Designing a minibinder for a Kitasatospora DUF4232 protein

How can a small helical protein grip a surface of short strands and glycine-rich loops, where exposed backbone lies among greasy and charged side chains? That is the problem posed by this site on a DUF4232 domain-containing protein from an unclassified Kitasatospora.

Target sequence: MSAAPLAGQSTAAPTGRPGTPATTGATTGSGPGSGGPQDGRCRGEELTWTLTRLTAEGSADRDPANAELVALNSGSHACTLAGYPRLEFHLGKGPKATGAGRGGPATLALGPGKRAVFALRYSEMNGKGPDSGNCNPLVTAGAAEVTAPGGGAEVRVPVVDQAGKPARVTVCGQEVRISPPTAR

Starting 72-residue binder: GFDFDPDDYGDPEKAERYYMEIFSKLSPAHQKKYGKFYKNLRKQLEKAKDNPARQREIAYQIANLAEFLKEQ

This is the structural model for those sequences.
Amino acid sequence: MSAAPLAGQSTAAPTGRPGTPATTGATTGSGPGSGGPQDGRCRGEELTWTLTRLTAEGSADRDPANAELVALNSGSHACTLAGYPRLEFHLGKGPKATGAGRGGPATLALGPGKRAVFALRYSEMNGKGPDSGNCNPLVTAGAAEVTAPGGGAEVRVPVVDQAGKPARVTVCGQEVRISPPTAR
Amino acid sequence: GFDFDPDDYGDPEKAERYYMEIFSKLSPAHQKKYGKFYKNLRKQLEKAKDNPARQREIAYQIANLAEFLKEQ
């Protein structure tokens, strides 16, 4: 039995323009009724994001991450993360710091309840980094706008510290480097 | 804390008032450490007196500095 036995829950055909119809797949991922895998790629609505600011204190790592962005597969099916998330930090309508993938292809299979960790690195005002000490611009944000790899809805993800309390990231410059994901 | 009205962050007078509120509560050591960043932004504002768009950009920089200082 195929995962999509007969009909997909595709959006209504050529007349979807007026009064956009509700997608009938809202009760299950994109496939109705079947228990099999979906498209294989993780969908934004199947992921739950957390963003934690890290401290380098006590780290043996020569280049420790400044923060972690974690995708939890909160859906019921395994999926593949392929690519880097879109990631933006900003204060109001001020300058933006944006994420850029570094370190090659980003592909990770992710079972239900499993996590993918993206290490984030950027220059800080008094820290190390190519832009530290000359912050033009400085970007301070208590949340990031995140879009899953491959697209989907943009979500606002609060920044927390390692105790789970509200925190801010402070980026000196406009680039946040995103490492390839690792399983946790 | 500071209201999150986006127009407030882009208004130099309001951004400076927000900065001064936060800066005044810092320890003397932190005031010495961070005070130079604001002085540079004030100089840029003076140079931009005939450029409202630039003044708005600098106001956002002042607000970003104030937000950073809130954790010091």

Structures and outcomes here are computed, not measured, with each change judged by how a model rates the predicted interface. Every variant alters the baseline, the best binder so far.

Problem: Asparagine 64, in the binder's fourth helix, touches target Leu91, Leu138 and Val139 and hydrogen-bonds with Leu138 and Thr140. What does changing asparagine 64 to serine do?

Solution: The substitution is predicted to be advantageous and enters the baseline. Serine gives up the Leu91 contact and Leu138 bond, but lies along target Leu138, Val139 and Thr140, still bonded to Thr140. A smaller polar group may fit this strand better.

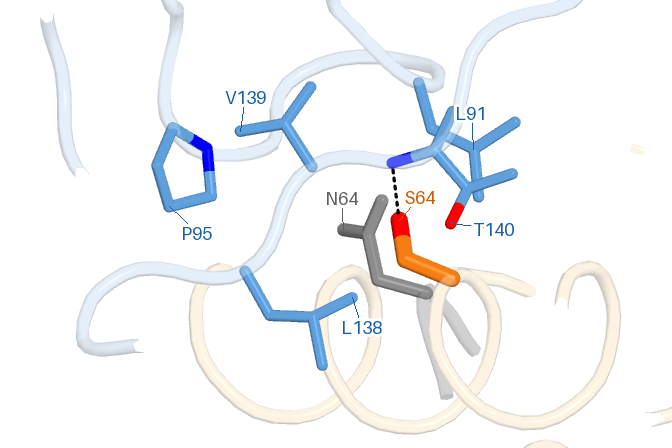
Asparagine 64 (gray) to serine (orange), with target Leu91, Leu138, Val139 and Thr140 in blue. The close-ups each come from a single predicted structure, whose polar contacts are dashed; a bond that most other predictions lack is treated as absent in the text.

Problem: In the binder's third helix, Tyr34 rests on target Met125 and Asn40 grazes target Asn134. What about tyrosine 34 to arginine with asparagine 40 to histidine?

Solution: The pair is predicted to be damaging and is dropped. Arg34 only brushes target Met125 and Asn126, His40 finds no lasting partner, and neighboring binder residues lose hold of Asn126. Either substitution could be responsible.

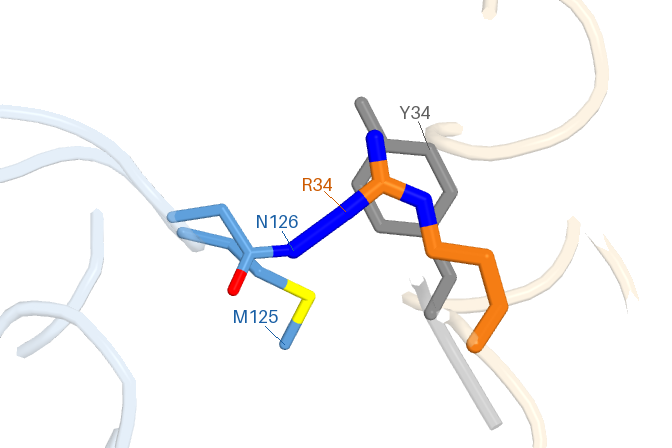
Tyrosine 34 to arginine, beside target Met125 and Asn126.

Problem: Binder Pro6, in the first helix, has no consistent target contact. Does proline 6 to glutamate matter?

Solution: It is predicted to be tolerated, with no real change, so the baseline stands. Glutamate also finds no partner, which probably explains why.

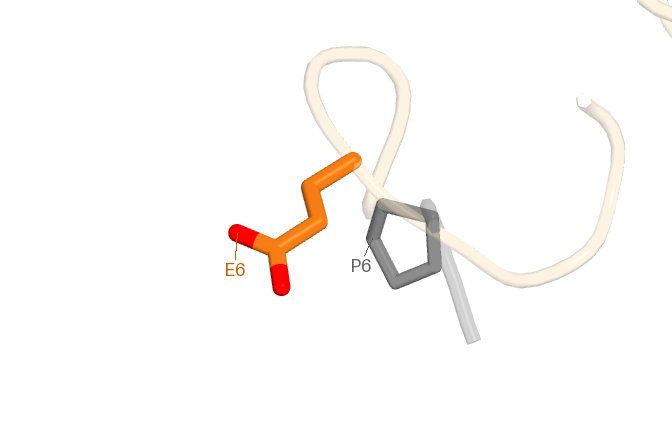
Proline 6 to glutamate, with no target residue near enough to draw.

Problem: Asp3, in the binder's opening loop, has no regular target partner. How does aspartate 3 to glutamate fare?

Solution: The prediction is neutral: tolerated, but not adopted. The longer acid stays unengaged, and a lost backbone hydrogen bond between binder Glu67 and target Arg168 has no evident cost.

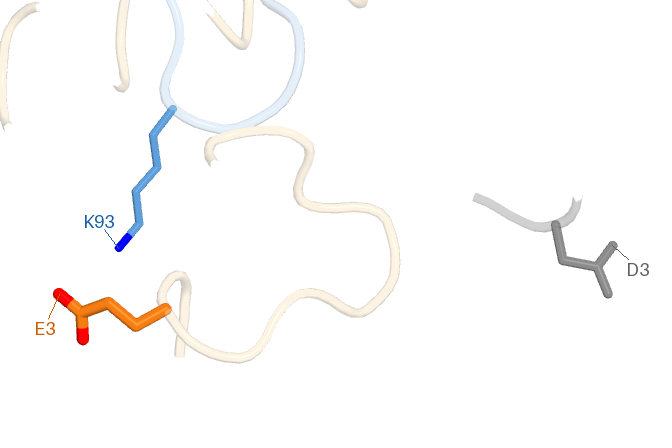
Aspartate 3 to glutamate near target Lys93, with the old binder overlaid on the new pose.

Problem: Binder Arg17, in the second helix, makes no lasting contact, while Gln61, in the fourth, meets target Pro95 and Pro137 and bonds to the Leu138 backbone. What follows from arginine 17 to lysine with glutamine 61 to glutamate?

Solution: Together they are predicted to be advantageous, and both are carried forward. Lys17 remains unengaged and Glu61 keeps glutamine's contacts. The binder's third helix trades some contact with target Met125 and Asn126 for Gly133 and Asn134. That shift may help, but neither substitution can be credited alone.

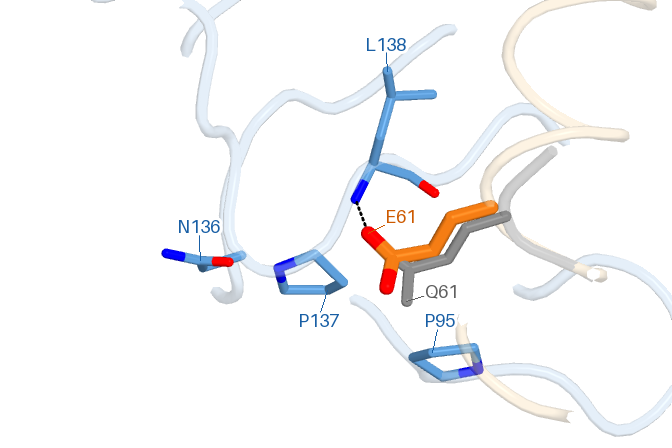
Glutamine 61 to glutamate, with target Pro95, Pro137 and Leu138.

Problem: In the binder's fourth helix, Arg56 has no stable partner and Glu71 forms salt bridges with target Arg53 and Arg168. What of arginine 56 to glutamate plus glutamate 71 to methionine?

Solution: This variant is predicted to be strongly damaging and is discarded. Glu56 skims target Lys93, and Met71 hardly meets the arginines. The lost charge pairing is a likely cause, though not isolated here.

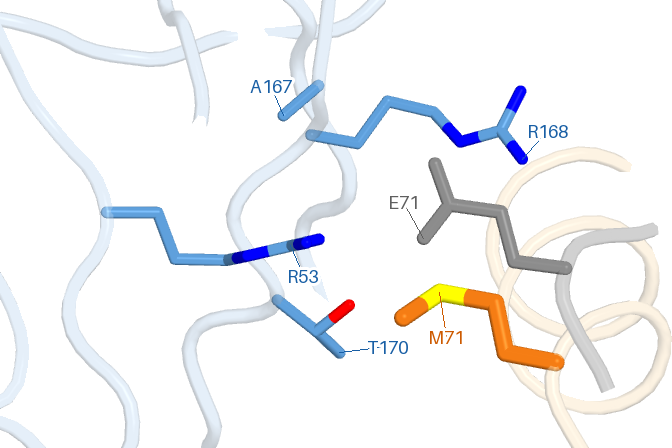
Glutamate 71 to methionine, with target Arg53, Arg168 and Thr170.

Problem: What if that same salt-bridging residue changes alone, glutamate 71 to tyrosine?

Solution: The predicted damage is large, so Glu71 stays. Tyrosine leans on target Arg168, but both bridges vanish. Packing by a neutral ring apparently cannot replace a negative charge here.

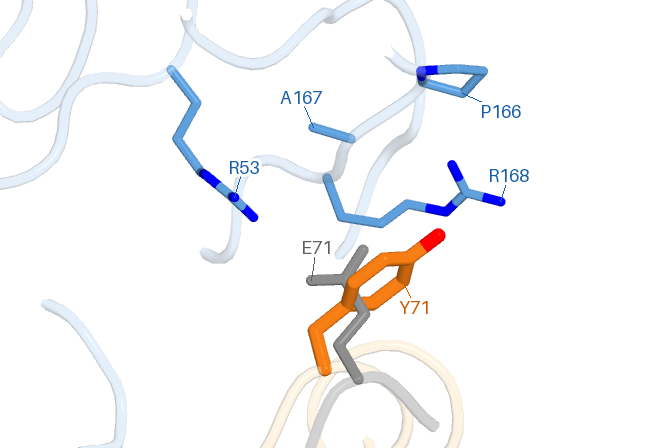
Glutamate 71 to tyrosine, near target Arg53 and Arg168.

Problem: Binder Met20, in the second helix, lacks steady contact, whereas Glu71 pairs with the target arginines. How do methionine 20 to leucine and glutamate 71 to methionine combine?

Solution: They are predicted to be severely damaging, and the baseline holds. The binder cannot be placed reliably, leaving no contacts to interpret, although the result fits a need for the acid.

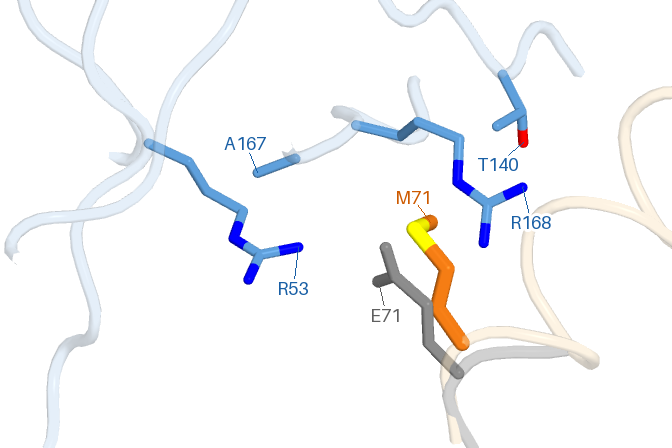
Glutamate 71 to methionine near target Arg53 and Arg168, with the variant overlaid on the earlier pose.

Problem: Phe37, in the binder's third helix, nestles against target Met125, Gly133 and Cys135. What happens with phenylalanine 37 to leucine?

Solution: A strongly damaging effect is predicted, and phenylalanine remains. Leucine reaches only Met125, and binder Lys36 and Gln44 lose contacts with the same target loop. The broad ring seems needed to span it.

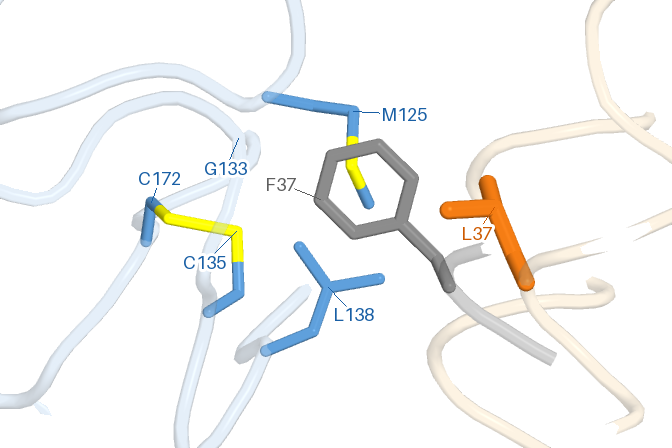
Phenylalanine 37 to leucine, with target Met125, Gly133 and Cys135.

Problem: Binder Pro6 now touches target Gly92, while Ala15, in the binder's second helix, has no regular partner. What about proline 6 to glutamate with alanine 15 to isoleucine?

Solution: The combination is predicted to be very damaging and is set aside. Glu6 meets target Lys93, Ile15 stays unengaged, and contacts with target Gly133 are lost. Glutamate was tolerated earlier, so bulky isoleucine may disturb the fold, but the baseline has since changed and blame is uncertain.

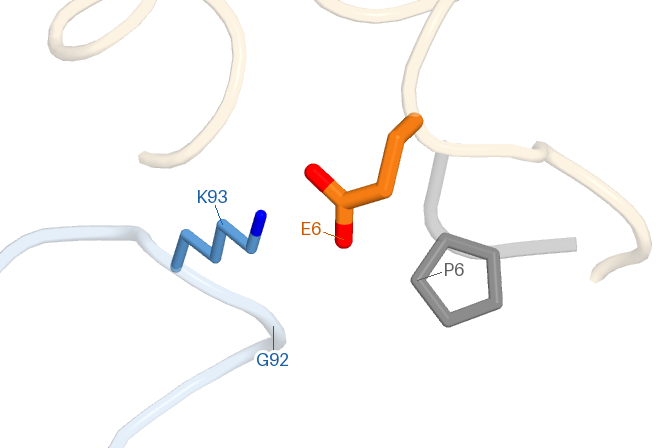
Proline 6 to glutamate near target Gly92 and Lys93, with the old binder overlaid on the new pose.

Problem: Binder Gln44, in the third helix, hydrogen-bonds to target Asn134, and binder Glu67, in the fourth, touches target Thr140 and forms a salt bridge with Arg168. What comes of glutamine 44 to histidine with glutamate 67 to aspartate?

Solution: Heavy damage is predicted, and neither is kept. His44 merely grazes target Asn136, while Asp67 keeps its packing but loses the bridge. Aspartate may be too short, though the missing Asn134 bond could also matter.

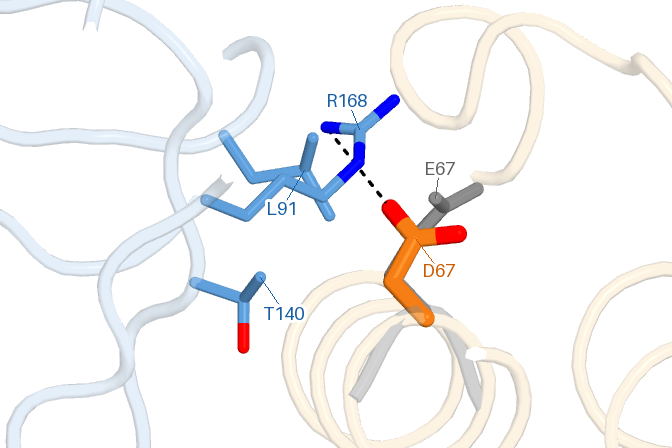
Glutamate 67 to aspartate, with target Leu91, Thr140 and Arg168.

Problem: Ala63, in the binder's fourth helix, lightly brushes target Leu91. What does alanine 63 to valine bring?

Solution: It is predicted to be highly damaging, so alanine stays. Valine sits against Leu91, and binder Gln44 loses its bond to target Asn134. These contacts hardly explain so large an effect; a branched side chain may strain the helix or crowd its neighbors.

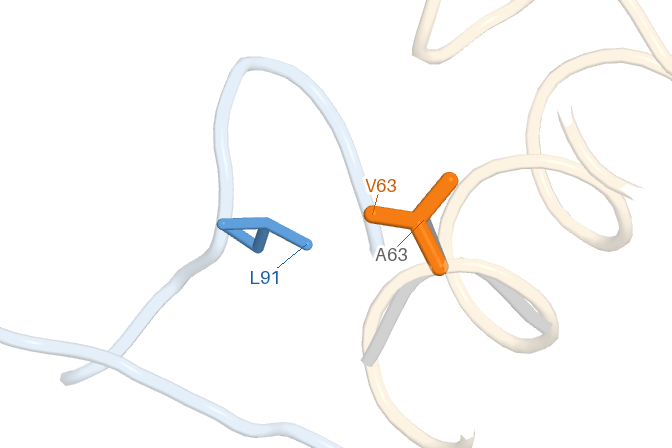
Alanine 63 to valine, beside target Leu91.

Problem: Binder Phe4, in the opening loop, has no lasting contact, while Leu65, in the fourth helix, lies against target Met125 and Leu138. How do phenylalanine 4 to arginine and leucine 65 to tyrosine fare?

Solution: Predicted to be strongly damaging, the pair is dropped. Arg4 remains unengaged. Tyr65 keeps the packing and bonds to the target Cys135 backbone, and the binder's N-terminus gains contacts, but its third helix loses some with target Gly133 and Cys135. Tyrosine may displace that helix, though Arg4 could contribute.

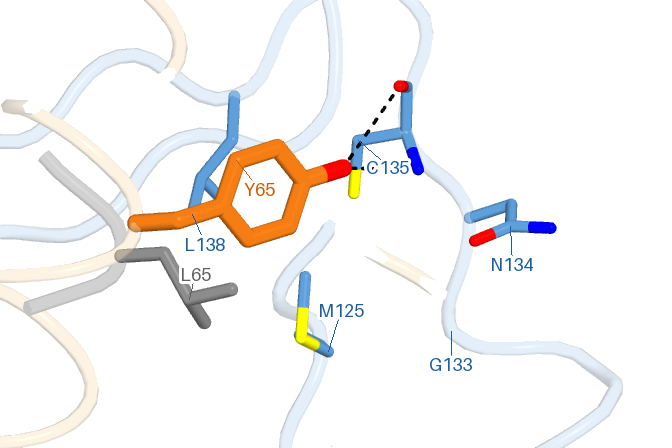
Leucine 65 to tyrosine, with target Met125, Cys135 and Leu138.

Problem: Binder Asn40 now bonds to the backbone of target Ser132 and Gly133 and touches Gly133 and Asn134. What results from asparagine 40 to arginine?

Solution: The substitution is predicted to be damaging and is not retained. Arginine bonds to the Gly133 and Asn134 backbone instead, while binder Lys36, Gln44 and Glu57 lose contacts. The compact amide probably suits this loop better.

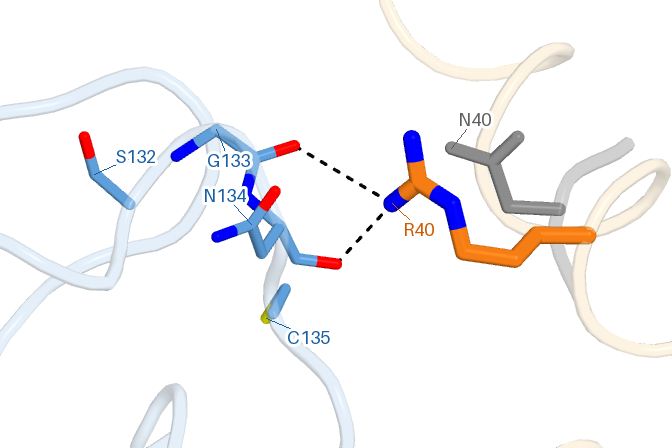
Asparagine 40 to arginine, with target Ser132, Gly133 and Asn134.

Problem: Binder Glu61 and Ser64 bond to the target backbone at Leu138 and Thr140, respectively. What about glutamate 61 to phenylalanine with serine 64 to leucine?

Solution: Severe damage is predicted, leaving the baseline unchanged. No dependable placement emerges. Both new side chains are bulkier and cannot make those hydrogen bonds, which plausibly spoils the fit.

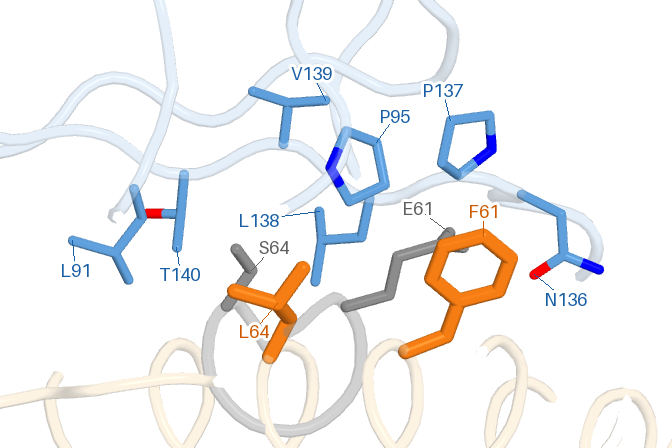
Serine 64 to leucine and glutamate 61 to phenylalanine, with target Pro95, Pro137, Leu138 and Thr140.

Problem: Binder Leu65 rests on target Met125 and Leu138, and binder Glu71 pairs with target Arg53 and Arg168. What follows from leucine 65 to tyrosine with glutamate 71 to lysine?

Solution: This variant is predicted to be highly damaging and is rejected. The binder docks differently, with Tyr65 on target Leu91 and Gly94 and Lys71 unpartnered. Repulsion from the arginines is plausible, but tyrosine may share the blame.

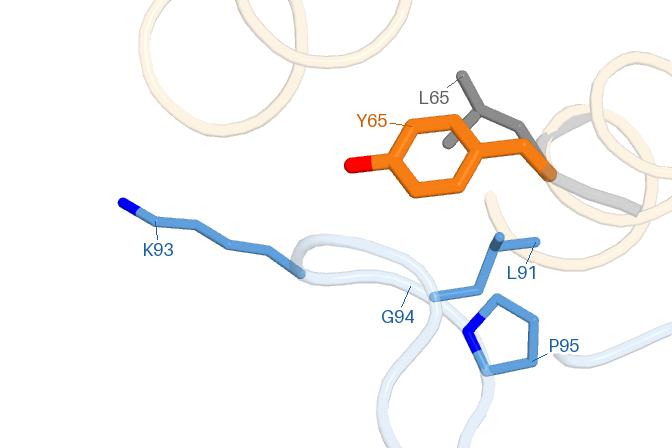
Leucine 65 to tyrosine near target Leu91 and Gly94, with the old binder overlaid on the new pose.

The best design combines arginine 17 to lysine, glutamine 61 to glutamate and asparagine 64 to serine. Its interface is modelled confidently and predicted to be far better than the starting one.

Final sequence: GFDFDPDDYGDPEKAEKYYMEIFSKLSPAHQKKYGKFYKNLRKQLEKAKDNPARQREIAYEIASLAEFLKEQ

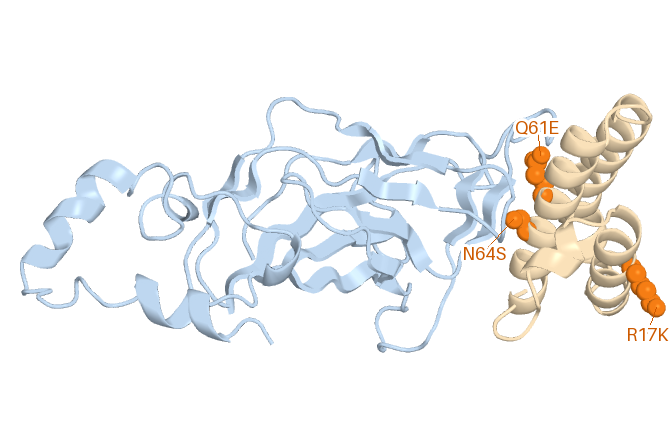
The final complex, with the target pale blue, the binder pale orange and the substituted side chains as orange spheres.

What does this target want? The predictions favor a binder helix with polar groups facing the backbone around target Leu138 and Thr140: a small serine at 64, and glutamate at 61, where glutamine makes the same contacts. They favor glutamate at 71, and probably 67, opposite the target arginines. Binder Phe37, Leu65 and Phe68 gather around target Met125, binder Asn40 and Gln44 offer amides to the adjoining loop, and binder Tyr60 covers target Leu91 through Gly94, though Tyr60 and Phe68 are never varied.

The predictions argue against removing the charge at binder position 71, shrinking the ring at 37, or placing arginine at 40 or valine at 63. Bulky replacements at 61, 64 and 65 are also suspect, although that evidence comes only from paired substitutions.